Side-chain replacements in an antibody against a Bacteroidota monooxygenase

A protein surface that mixes positive charges, negative charges and small nonpolar patches poses a matching problem, since a side chain that suits one spot may be repelled a helical turn away. The antibiotic biosynthesis monooxygenase from Bacteroidota presents such a site, mostly on helices, to an antibody Fv.

Target sequence: MIVRLVKLRFRESEIPSFLNNFEKVKSDIRAFKGCLYLELLKDAEDPSIFFTHSHWESDEALQGYRNSDLFKGIWANTKPKFSGKPEAWSTNSLDKQV

Starting antibody: VH: QVQLQESGPGLVKPSETLSLTCTVSGFSVTSHDLHWVRQAPGKGLEWLGVIDKDGETIYNTPFTSRLTISVDTSKNQFSLKLSSVTAADTAVYYCARQDDALFDHWGQGTLVTVSS VL: EIVLTQSPDFQSVTPKEKVTITCRASQSVYKFLHWYQQKPDQSPKLLIKHADDLESGIPSRFSGSGSGTDFTLTINSLEAEDAATYYCQQDLNLPATFGQGTKLEIK

The two are predicted to dock like this:
């Protein structure tokens, strides 16, 4: 299982549009083959910073999404709204307490 | 207050280069992705290509060898050059601004006729 | 390339009637489907974005619905000024493509 974190920084005027667009596509991302979890996070201090937190069955599943027309459409709609370069991490759960 | 306006010759000879300029106001050419779309007389809309706010271009496949889109930031303009034109390139040409991944503002359009 | 097929190509309509125009995509475009109105000798005008979001300043008699491959534009009570050609457009991926258009005329 891959835990994927993507940090996004937006121009402030674009945030309402980003949130609306996420509402339109979030169910399609969550239903994508191999997606196990999806959450949109807002930074507690900087209102321009957001994270997508997602879980994928494998790196192959994640790369299947990232190479899909769905992802390409989402990225084309989102990228123009950035005020800084996005950052991403693909991680493995090392120690999980419940 | 956002405006786009196409300008250029209305008549171009076959095998020559069609050259158009879009002058924008109310925003900077570097703040949005900018597109060219055309419409042959009595026909539908055909997407030609885009220049993004970083200056990178993507062209529709039939035009990749003939189309150049460029920007002039000092004049707040972007342009289209289509080489080796034929009568099939006769159309109304529109420039359009992309906002939220869709064309929210269009120029008025300019008719370009390709004829001997 | 994603092909959009509209239906009908042409429709003669009576004022105050409900009008329905459909757009079918050759593959899923999810909600990345938009509707434009084009009157004679005018540039296209955005009506509906992302399948069902009414653009600001557009009369509420216009509405959109659908996702995936099947989309509908509805005019609930047609007015004479609504005589125009209507286009669907997808921007899921490039090239952006348009439907062939649906021309509405007043009876």
């Amino acid at each position: 299982m891959i835990v994927r974190l993507v940090k996004l920084r937006f121009r402030e005027s674009e945030i309402p549009s980003f949130l609306n667009n996420f509402e339109k596509v979030k169910s399609d991302i969550r239903a994508f083959k191999g997606c196990l979890y999806l959450e949109l996070l807002k930074d507690a201090e900087d209102p321009s910073i957001f994270f997508t937190h997602s879980h994928w069955e494998s790196d192959e599943a994640l790369q299947g999404y990232r190479n899909s027309d769905l992802f390409k459409g989402i990225w084309a709609n989102t990228k123009p709204k950035f005020s800084g370069k996005p950052e991403a991490w693909s991680t493995n759960s090392l120690d999980k307490q419940v | 207050q956002v405006q786009l306006q196409e300008s250029g010759p209305g008549l171009v000879k076959p095998s020559e280069t069609l050259s158009l300029t879009c002058t924008v106001s109310g925003f900077s050419v570097t703040s949005h992705d900018l597109h060219w779309v055309r419409q042959a007389p009595g026909k539908g809309l055909e997407w030609l290509g885009v220049i993004d706010k970083d200056g990178e271009t993507i062209y529709n496949t039939p035009f990749t060898s003939r189309l150049t889109i460029s920007v002039d930031t000092s004049k707040n303009q972007f342009s289209l050059k289509l080489s080796s034109v034929t009568a099939a390139d006769t159309a109304v040409y529109y420039c359009a601004r992309q906002d939220d991944a869709l064309f929210d503002h269009w120029g008025q359009g300019t008719l370009v006729t390709v004829s001997s | 390339e994603i092909v959009l097929t509209q239906s009908p190509d042409f429709q003669s309509v009576t004022p105050k009637e409900k009008v329905t125009i459909t757009c079918r995509a050759s593959q899923s475009v999810y909600k990345f489907l938009h509707w434009y109105q084009q009157k004679p000798d005018q540039s296209p005008k955005l009506l509906i974005k992302h399948a069902d979001d009414l653009e600001s300043g557009i009369p509420s008699r216009f509405s959109g619905s659908g996702s995936g491959t099947d989309f509908t534009l509805t005019i609930n009570s047609l007015e004479a000024e609504d005589a125009a050609t209507y286009y669907c457009q997808q921007d899921l991926n490039l090239p952006a493509t348009f439907g062939q258009g649906t021309k509405l005329e007043i009876k």

HC and LC mark the antibody's heavy and light chains, each numbered sequentially rather than by an antibody scheme. All structures and changes in binding described here are computed predictions, not measurements. Each step alters the current lead, the best design so far, and is compared with it.

What follows from changing HC lysine 53 to leucine and LC leucine 92 to phenylalanine? The variant is expected to be a much weaker binder. HC Lys53 rests on target Pro80, near the like-charged target Arg11, while LC Leu92 touches target Asp69. Relieving that repulsion might seem helpful, but the variant cannot be placed reliably, and the effects of the two replacements cannot be separated.

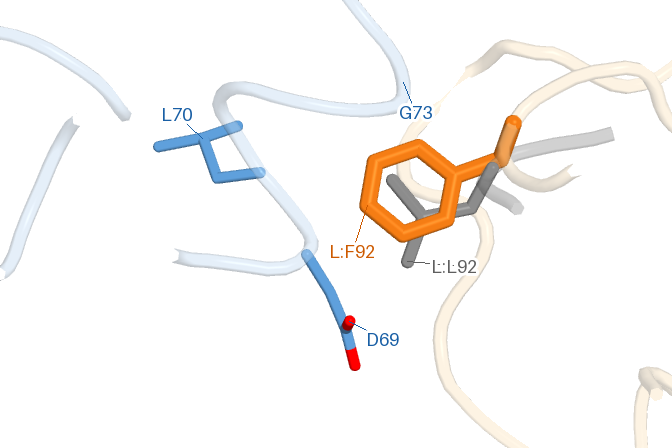
LC leucine 92 to phenylalanine, with the old side chain gray, the new one orange, and target Asp69, Leu70 and Gly73 blue. Only one of the repeated predictions is pictured each time, with dashes for its possible hydrogen bonds; the text goes by what most predictions agree on, which may be fewer bonds.

How does LC tyrosine 30 to isoleucine fare alongside LC leucine 92 to methionine? Much weaker binding is expected. LC Tyr30, in CDR-L1, lies against target Asp28 and Leu70. Isoleucine lacks its flat ring, and methionine is more flexible than the leucine beside target Asp69. Either difference could matter, and the new contacts are uncertain.

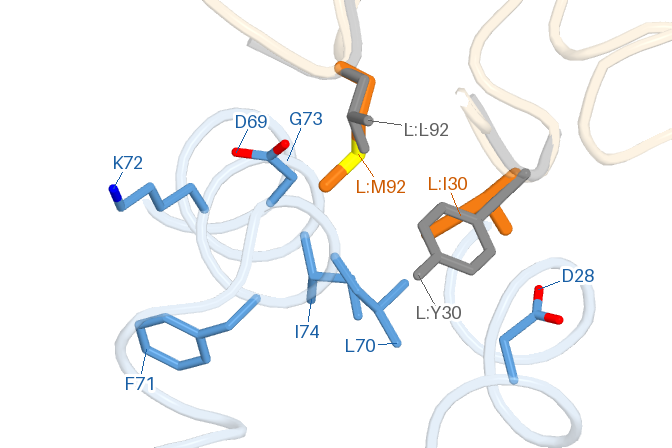
LC tyrosine 30 to isoleucine and leucine 92 to methionine, overlaid on the earlier pose near target Asp28, Asp69 and Leu70.

What if LC aspartate 53 changes to glutamate? This is expected to give a weaker binder. LC Asp53, in CDR-L2, forms a hydrogen bond with target Asn20 and a salt bridge with target Lys24. Glutamate keeps the charge, so its extra length may misalign the carboxylate, although no dependable structure confirms this.

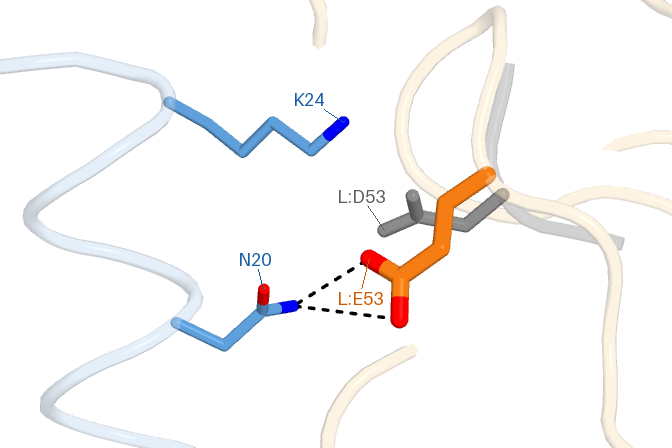
LC aspartate 53 to glutamate, beside target Asn20 and Lys24.

What does HC aspartate 100 to glycine do? Predicted binding weakens. From CDR-H3, HC Asp100 hydrogen-bonds to target Ser17 and Asn21 and pairs with the charge of target Lys81. The variant's placement is unresolved, but glycine has no side chain for these bonds and may also loosen the loop.

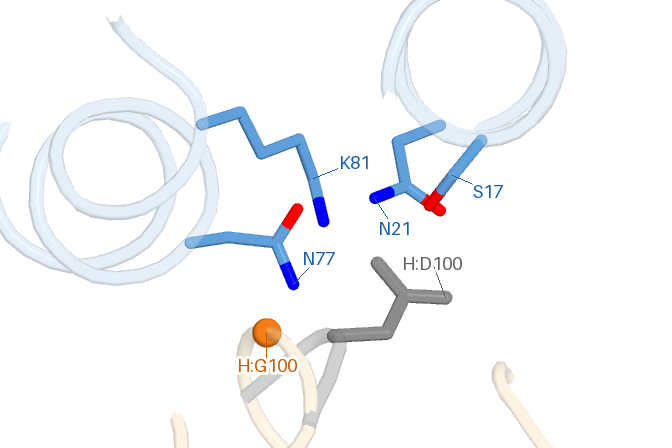
HC aspartate 100 to glycine, with target Ser17, Asn21, Asn77 and Lys81.

And HC aspartate 100 to asparagine? It too is expected to be a weaker binder. Asparagine has nearly the same shape and can still form hydrogen bonds, but cannot make a salt bridge to target Lys81. This suggests that the charge matters, though the amide's own contacts are unclear.

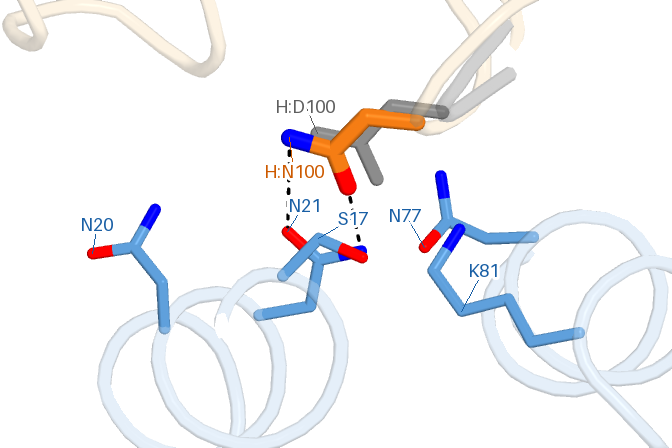
HC aspartate 100 to asparagine, near target Ser17, Asn21 and Lys81.

What comes of LC asparagine 93 to lysine? The variant is expected to be a stronger binder and becomes the current lead. In CDR-L3, LC Asn93 offers target Asp69 a hydrogen bond, whereas lysine lies against that residue and forms a salt bridge with it. Meeting the acid with a full positive charge probably accounts for the gain.

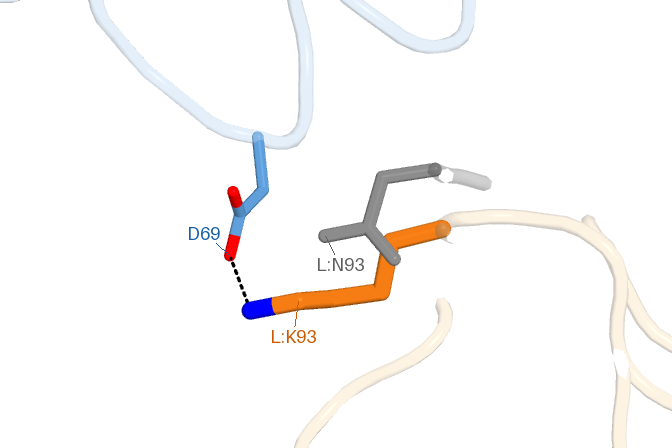
LC asparagine 93 to lysine, beside target Asp69.

With LC Lys93 in place, how does HC aspartate 100 to threonine compare? A much weaker binder is expected. In the current lead, the steady contact of HC Asp100 is its salt bridge to target Lys81. Neutral, branched threonine cannot supply that pairing, and no clear binding arrangement emerges.

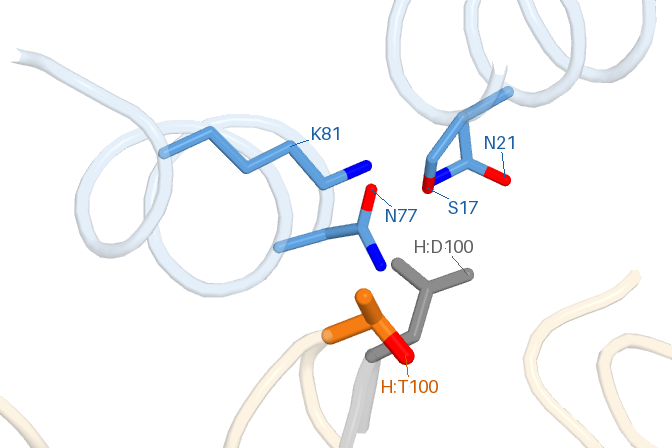
HC aspartate 100 to threonine, with target Ser17, Asn21, Asn77 and Lys81.

What is the effect of LC aspartate 53 to glutamine? Binding is expected to be much weaker. The aspartate engages target Asn20 and Lys24, while glutamine, whose contacts remain uncertain, is both longer and uncharged. Taken with the glutamate step, this suggests that the position needs a short reach and probably a negative charge too.

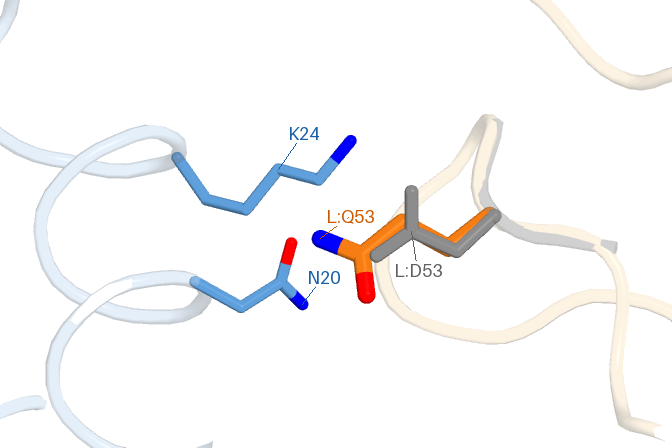
LC aspartate 53 to glutamine, superimposed on the earlier pose beside target Asn20 and Lys24.

Suppose HC aspartate 100 changes to arginine? The result is expected to be a far weaker binder. A long, positive side chain replaces the acid that pairs with target Lys81. Repulsion and crowding are both plausible, although the modelled complex is too uncertain to establish either.

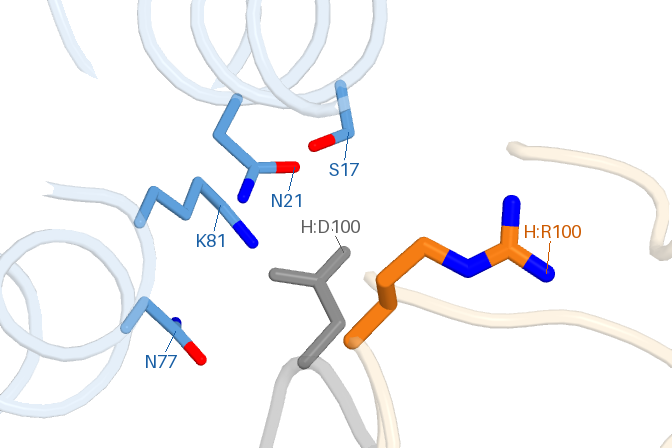
HC aspartate 100 to arginine, overlaid on the earlier pose near target Asn21, Asn77 and Lys81.

What about HC aspartate 100 to alanine with LC tyrosine 30 to phenylalanine? Predicted binding falls sharply, with no trustworthy placement. Alanine gives up the salt bridge to target Lys81, while phenylalanine removes the hydroxyl from the ring that meets target Asp28 and Leu70. Earlier steps cast suspicion on the lost acid, but this pair does not isolate it.

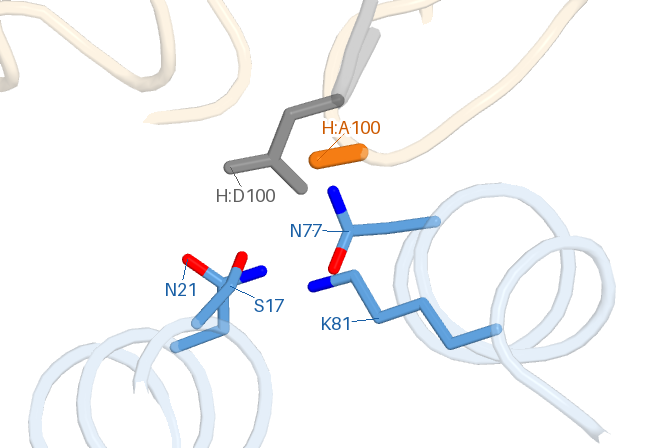
HC aspartate 100 to alanine, with target Ser17, Asn21, Asn77 and Lys81.

How do LC phenylalanine 32 to histidine and LC aspartate 53 to tyrosine work together? They are expected to make a much weaker binder. LC Phe32 covers a nonpolar patch of target Val25, Gly73 and Ile74, which the more polar histidine may suit poorly. Tyrosine, meanwhile, cannot keep the salt bridge to target Lys24. The new geometry is unsettled, and either replacement could be responsible.

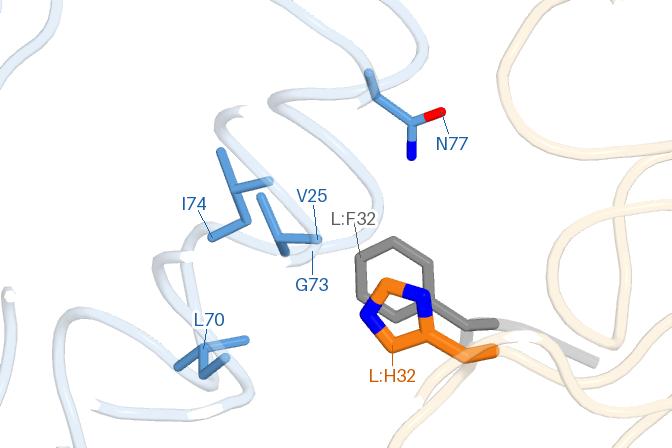
LC phenylalanine 32 to histidine, laid over the earlier pose near target Val25, Gly73 and Ile74.

Where does LC lysine 93 to histidine leave the design? It is expected to be a much weaker binder. Histidine is shorter and mostly uncharged at neutral pH, so it probably loses the lysine's salt bridge to target Asp69. Its contacts cannot be assigned, but both it and asparagine trail the positively charged residue.

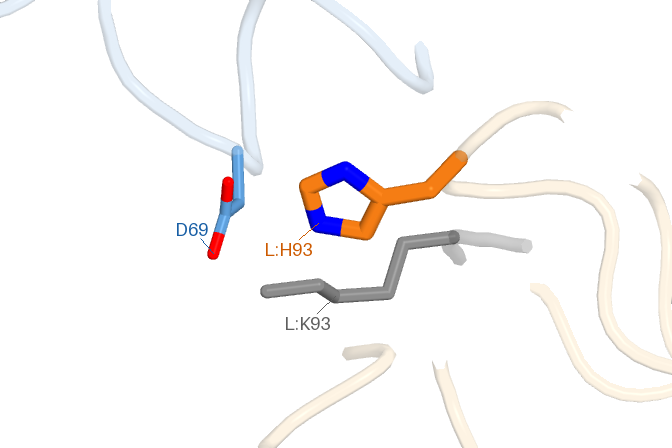
LC lysine 93 to histidine, beside target Asp69.

What happens on changing LC aspartate 52 to tyrosine? Expected binding is far weaker. LC Asp52 joins its neighbor LC Asp53 in pairing with target Lys24. The variant has no well-defined position on the target, but a bulky neutral ring presumably breaks up this acidic grip on the lysine.

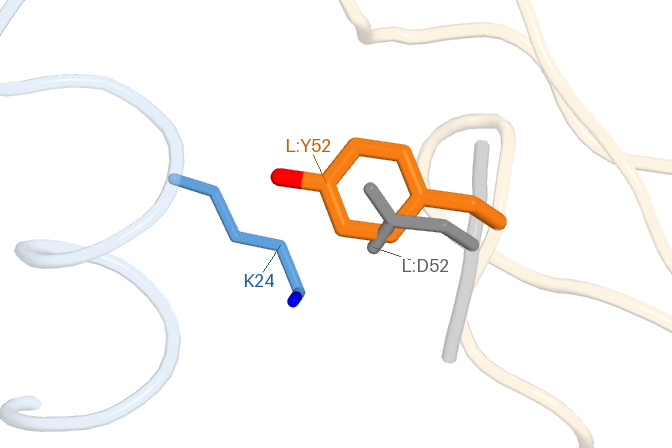
LC aspartate 52 to tyrosine, beside target Lys24.

How does the design respond to LC histidine 50 to glutamate plus LC leucine 92 to serine? A much weaker binder is expected. LC His50 leans on target Lys24, and LC Leu92 on target Asp69. Another acid near the lysine looks attractive, yet it could repel the nearby LC aspartates, while serine offers less packing surface than leucine. Without a reliable structure or separate variants, the cause stays open.

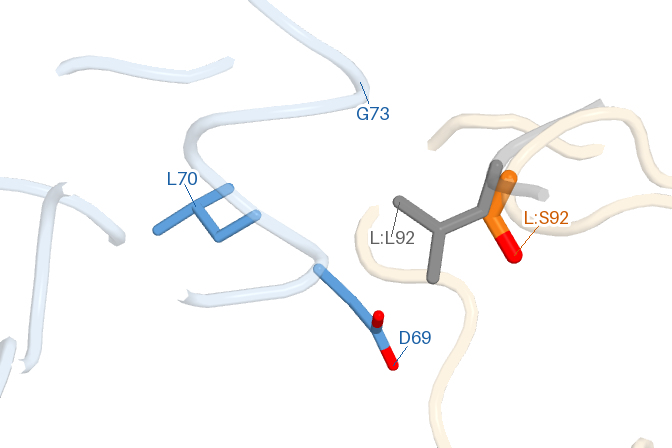
LC leucine 92 to serine, overlaid on the earlier pose with target Asp69, Leu70 and Gly73.

What does LC tyrosine 30 to arginine bring? The variant is expected to bind much more weakly. Arginine could in principle pair with target Asp28, but no convincing complex results. The tyrosine ring lies against both that acid and target Leu70, so its broad packing surface may count for more than an opposite charge.

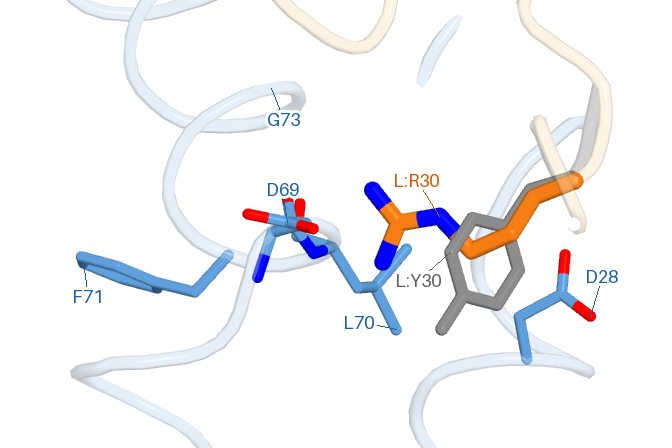
LC tyrosine 30 to arginine, superimposed on the earlier pose near target Asp28, Asp69 and Leu70.

What follows from HC alanine 101 to leucine? This is expected to be a stronger binder, and the replacement is carried forward. In the current lead, HC Ala101 has no consistent contact with the target. Leucine reaches target Gly73, Ala76 and Asn77 and adds a backbone hydrogen bond to that asparagine, so it probably fills space that alanine leaves open. Elsewhere, HC Asp100 settles against target Asn77 and LC Asp53 against target Lys24, while LC Lys93 loses its packing against target Asp69.

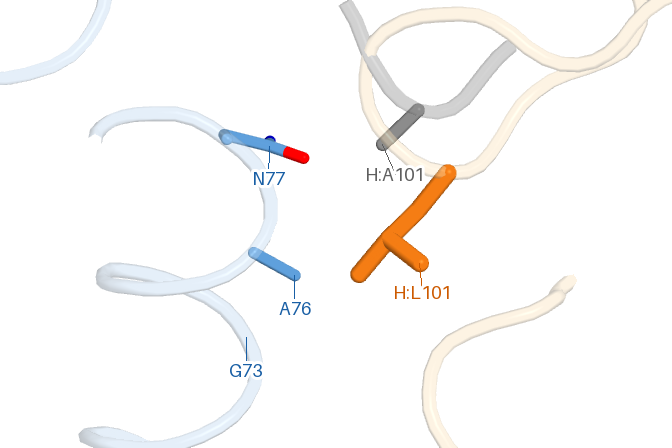
HC alanine 101 to leucine, with target Gly73, Ala76 and Asn77.

What comes of HC leucine 102 to alanine together with LC aspartate 91 to alanine? The variant is expected to be a much stronger binder and becomes the current lead. Neither position, in CDR-H3 and CDR-L3 respectively, steadily touches the target before or after. LC Lys93 regains its packing against target Asp69, but HC Asp99 comes near the like-charged target Glu14. Packing is also lost between HC Asp100 and target Asn77, HC Leu101 and target Gly73, and LC Asp53 and target Lys24. These contacts do not explain the gain. An effect on loop shape is possible, and neither replacement can take the credit alone.

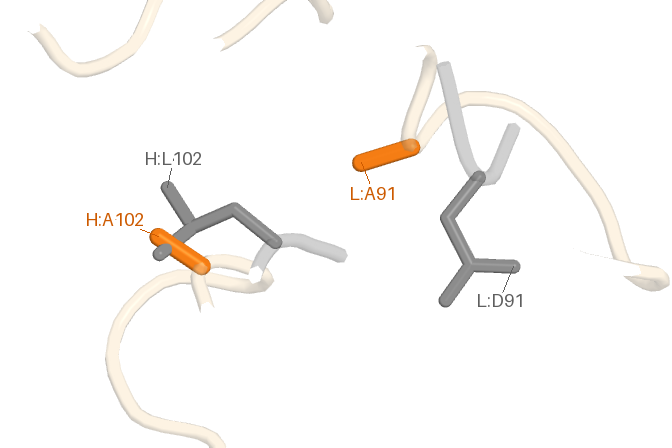
HC leucine 102 to alanine and LC aspartate 91 to alanine, with no target residue close enough to be drawn.

The best design overall combines HC Leu101, HC Ala102, LC Ala91 and LC Lys93. It is expected to be a much stronger binder than the starting antibody, and its interface is predicted with confidence.

Final sequence: VH: QVQLQESGPGLVKPSETLSLTCTVSGFSVTSHDLHWVRQAPGKGLEWLGVIDKDGETIYNTPFTSRLTISVDTSKNQFSLKLSSVTAADTAVYYCARQDDLAFDHWGQGTLVTVSS VL: EIVLTQSPDFQSVTPKEKVTITCRASQSVYKFLHWYQQKPDQSPKLLIKHADDLESGIPSRFSGSGSGTDFTLTINSLEAEDAATYYCQQALKLPATFGQGTKLEIK

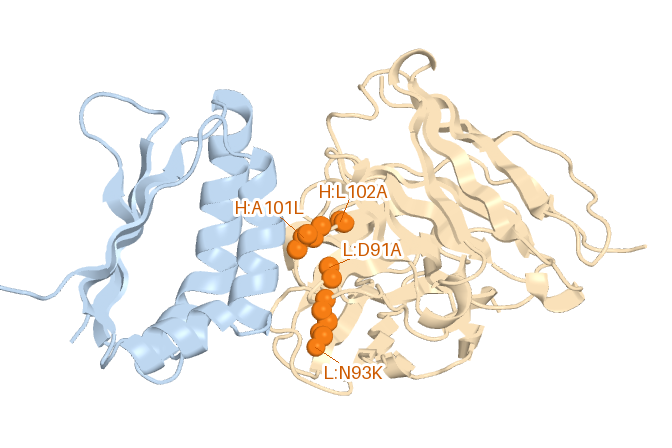
The whole final complex, with the target pale blue, the antibody pale orange, and side chains that differ from the start as orange spheres.

Against this target, the predictions favor well-placed opposite charges. Aspartates at LC 52 and 53 meet target Lys24, with LC Asp53 also bonding to target Asn20. An aspartate at HC 100 meets target Lys81 and Asn21, and a lysine at LC 93 meets target Asp69.

Alongside these, the predictions favor close packing: tyrosine at LC 30 on target Asp28 and Leu70, and leucine at HC 101 on target Ala76 and Asn77. LC Phe32 covers target Val25, Gly73 and Ile74, although it, like LC His50, LC Leu92 and HC Lys53, is varied only in combination. Alanines at HC 102 and LC 91 are favored as a pair, despite lacking steady target contacts. The changes to avoid, on this computed evidence, are neutralizing the paired charges, reversing the charge at HC 100, lengthening the acid at LC 53, and trading the ring at LC 30 for arginine.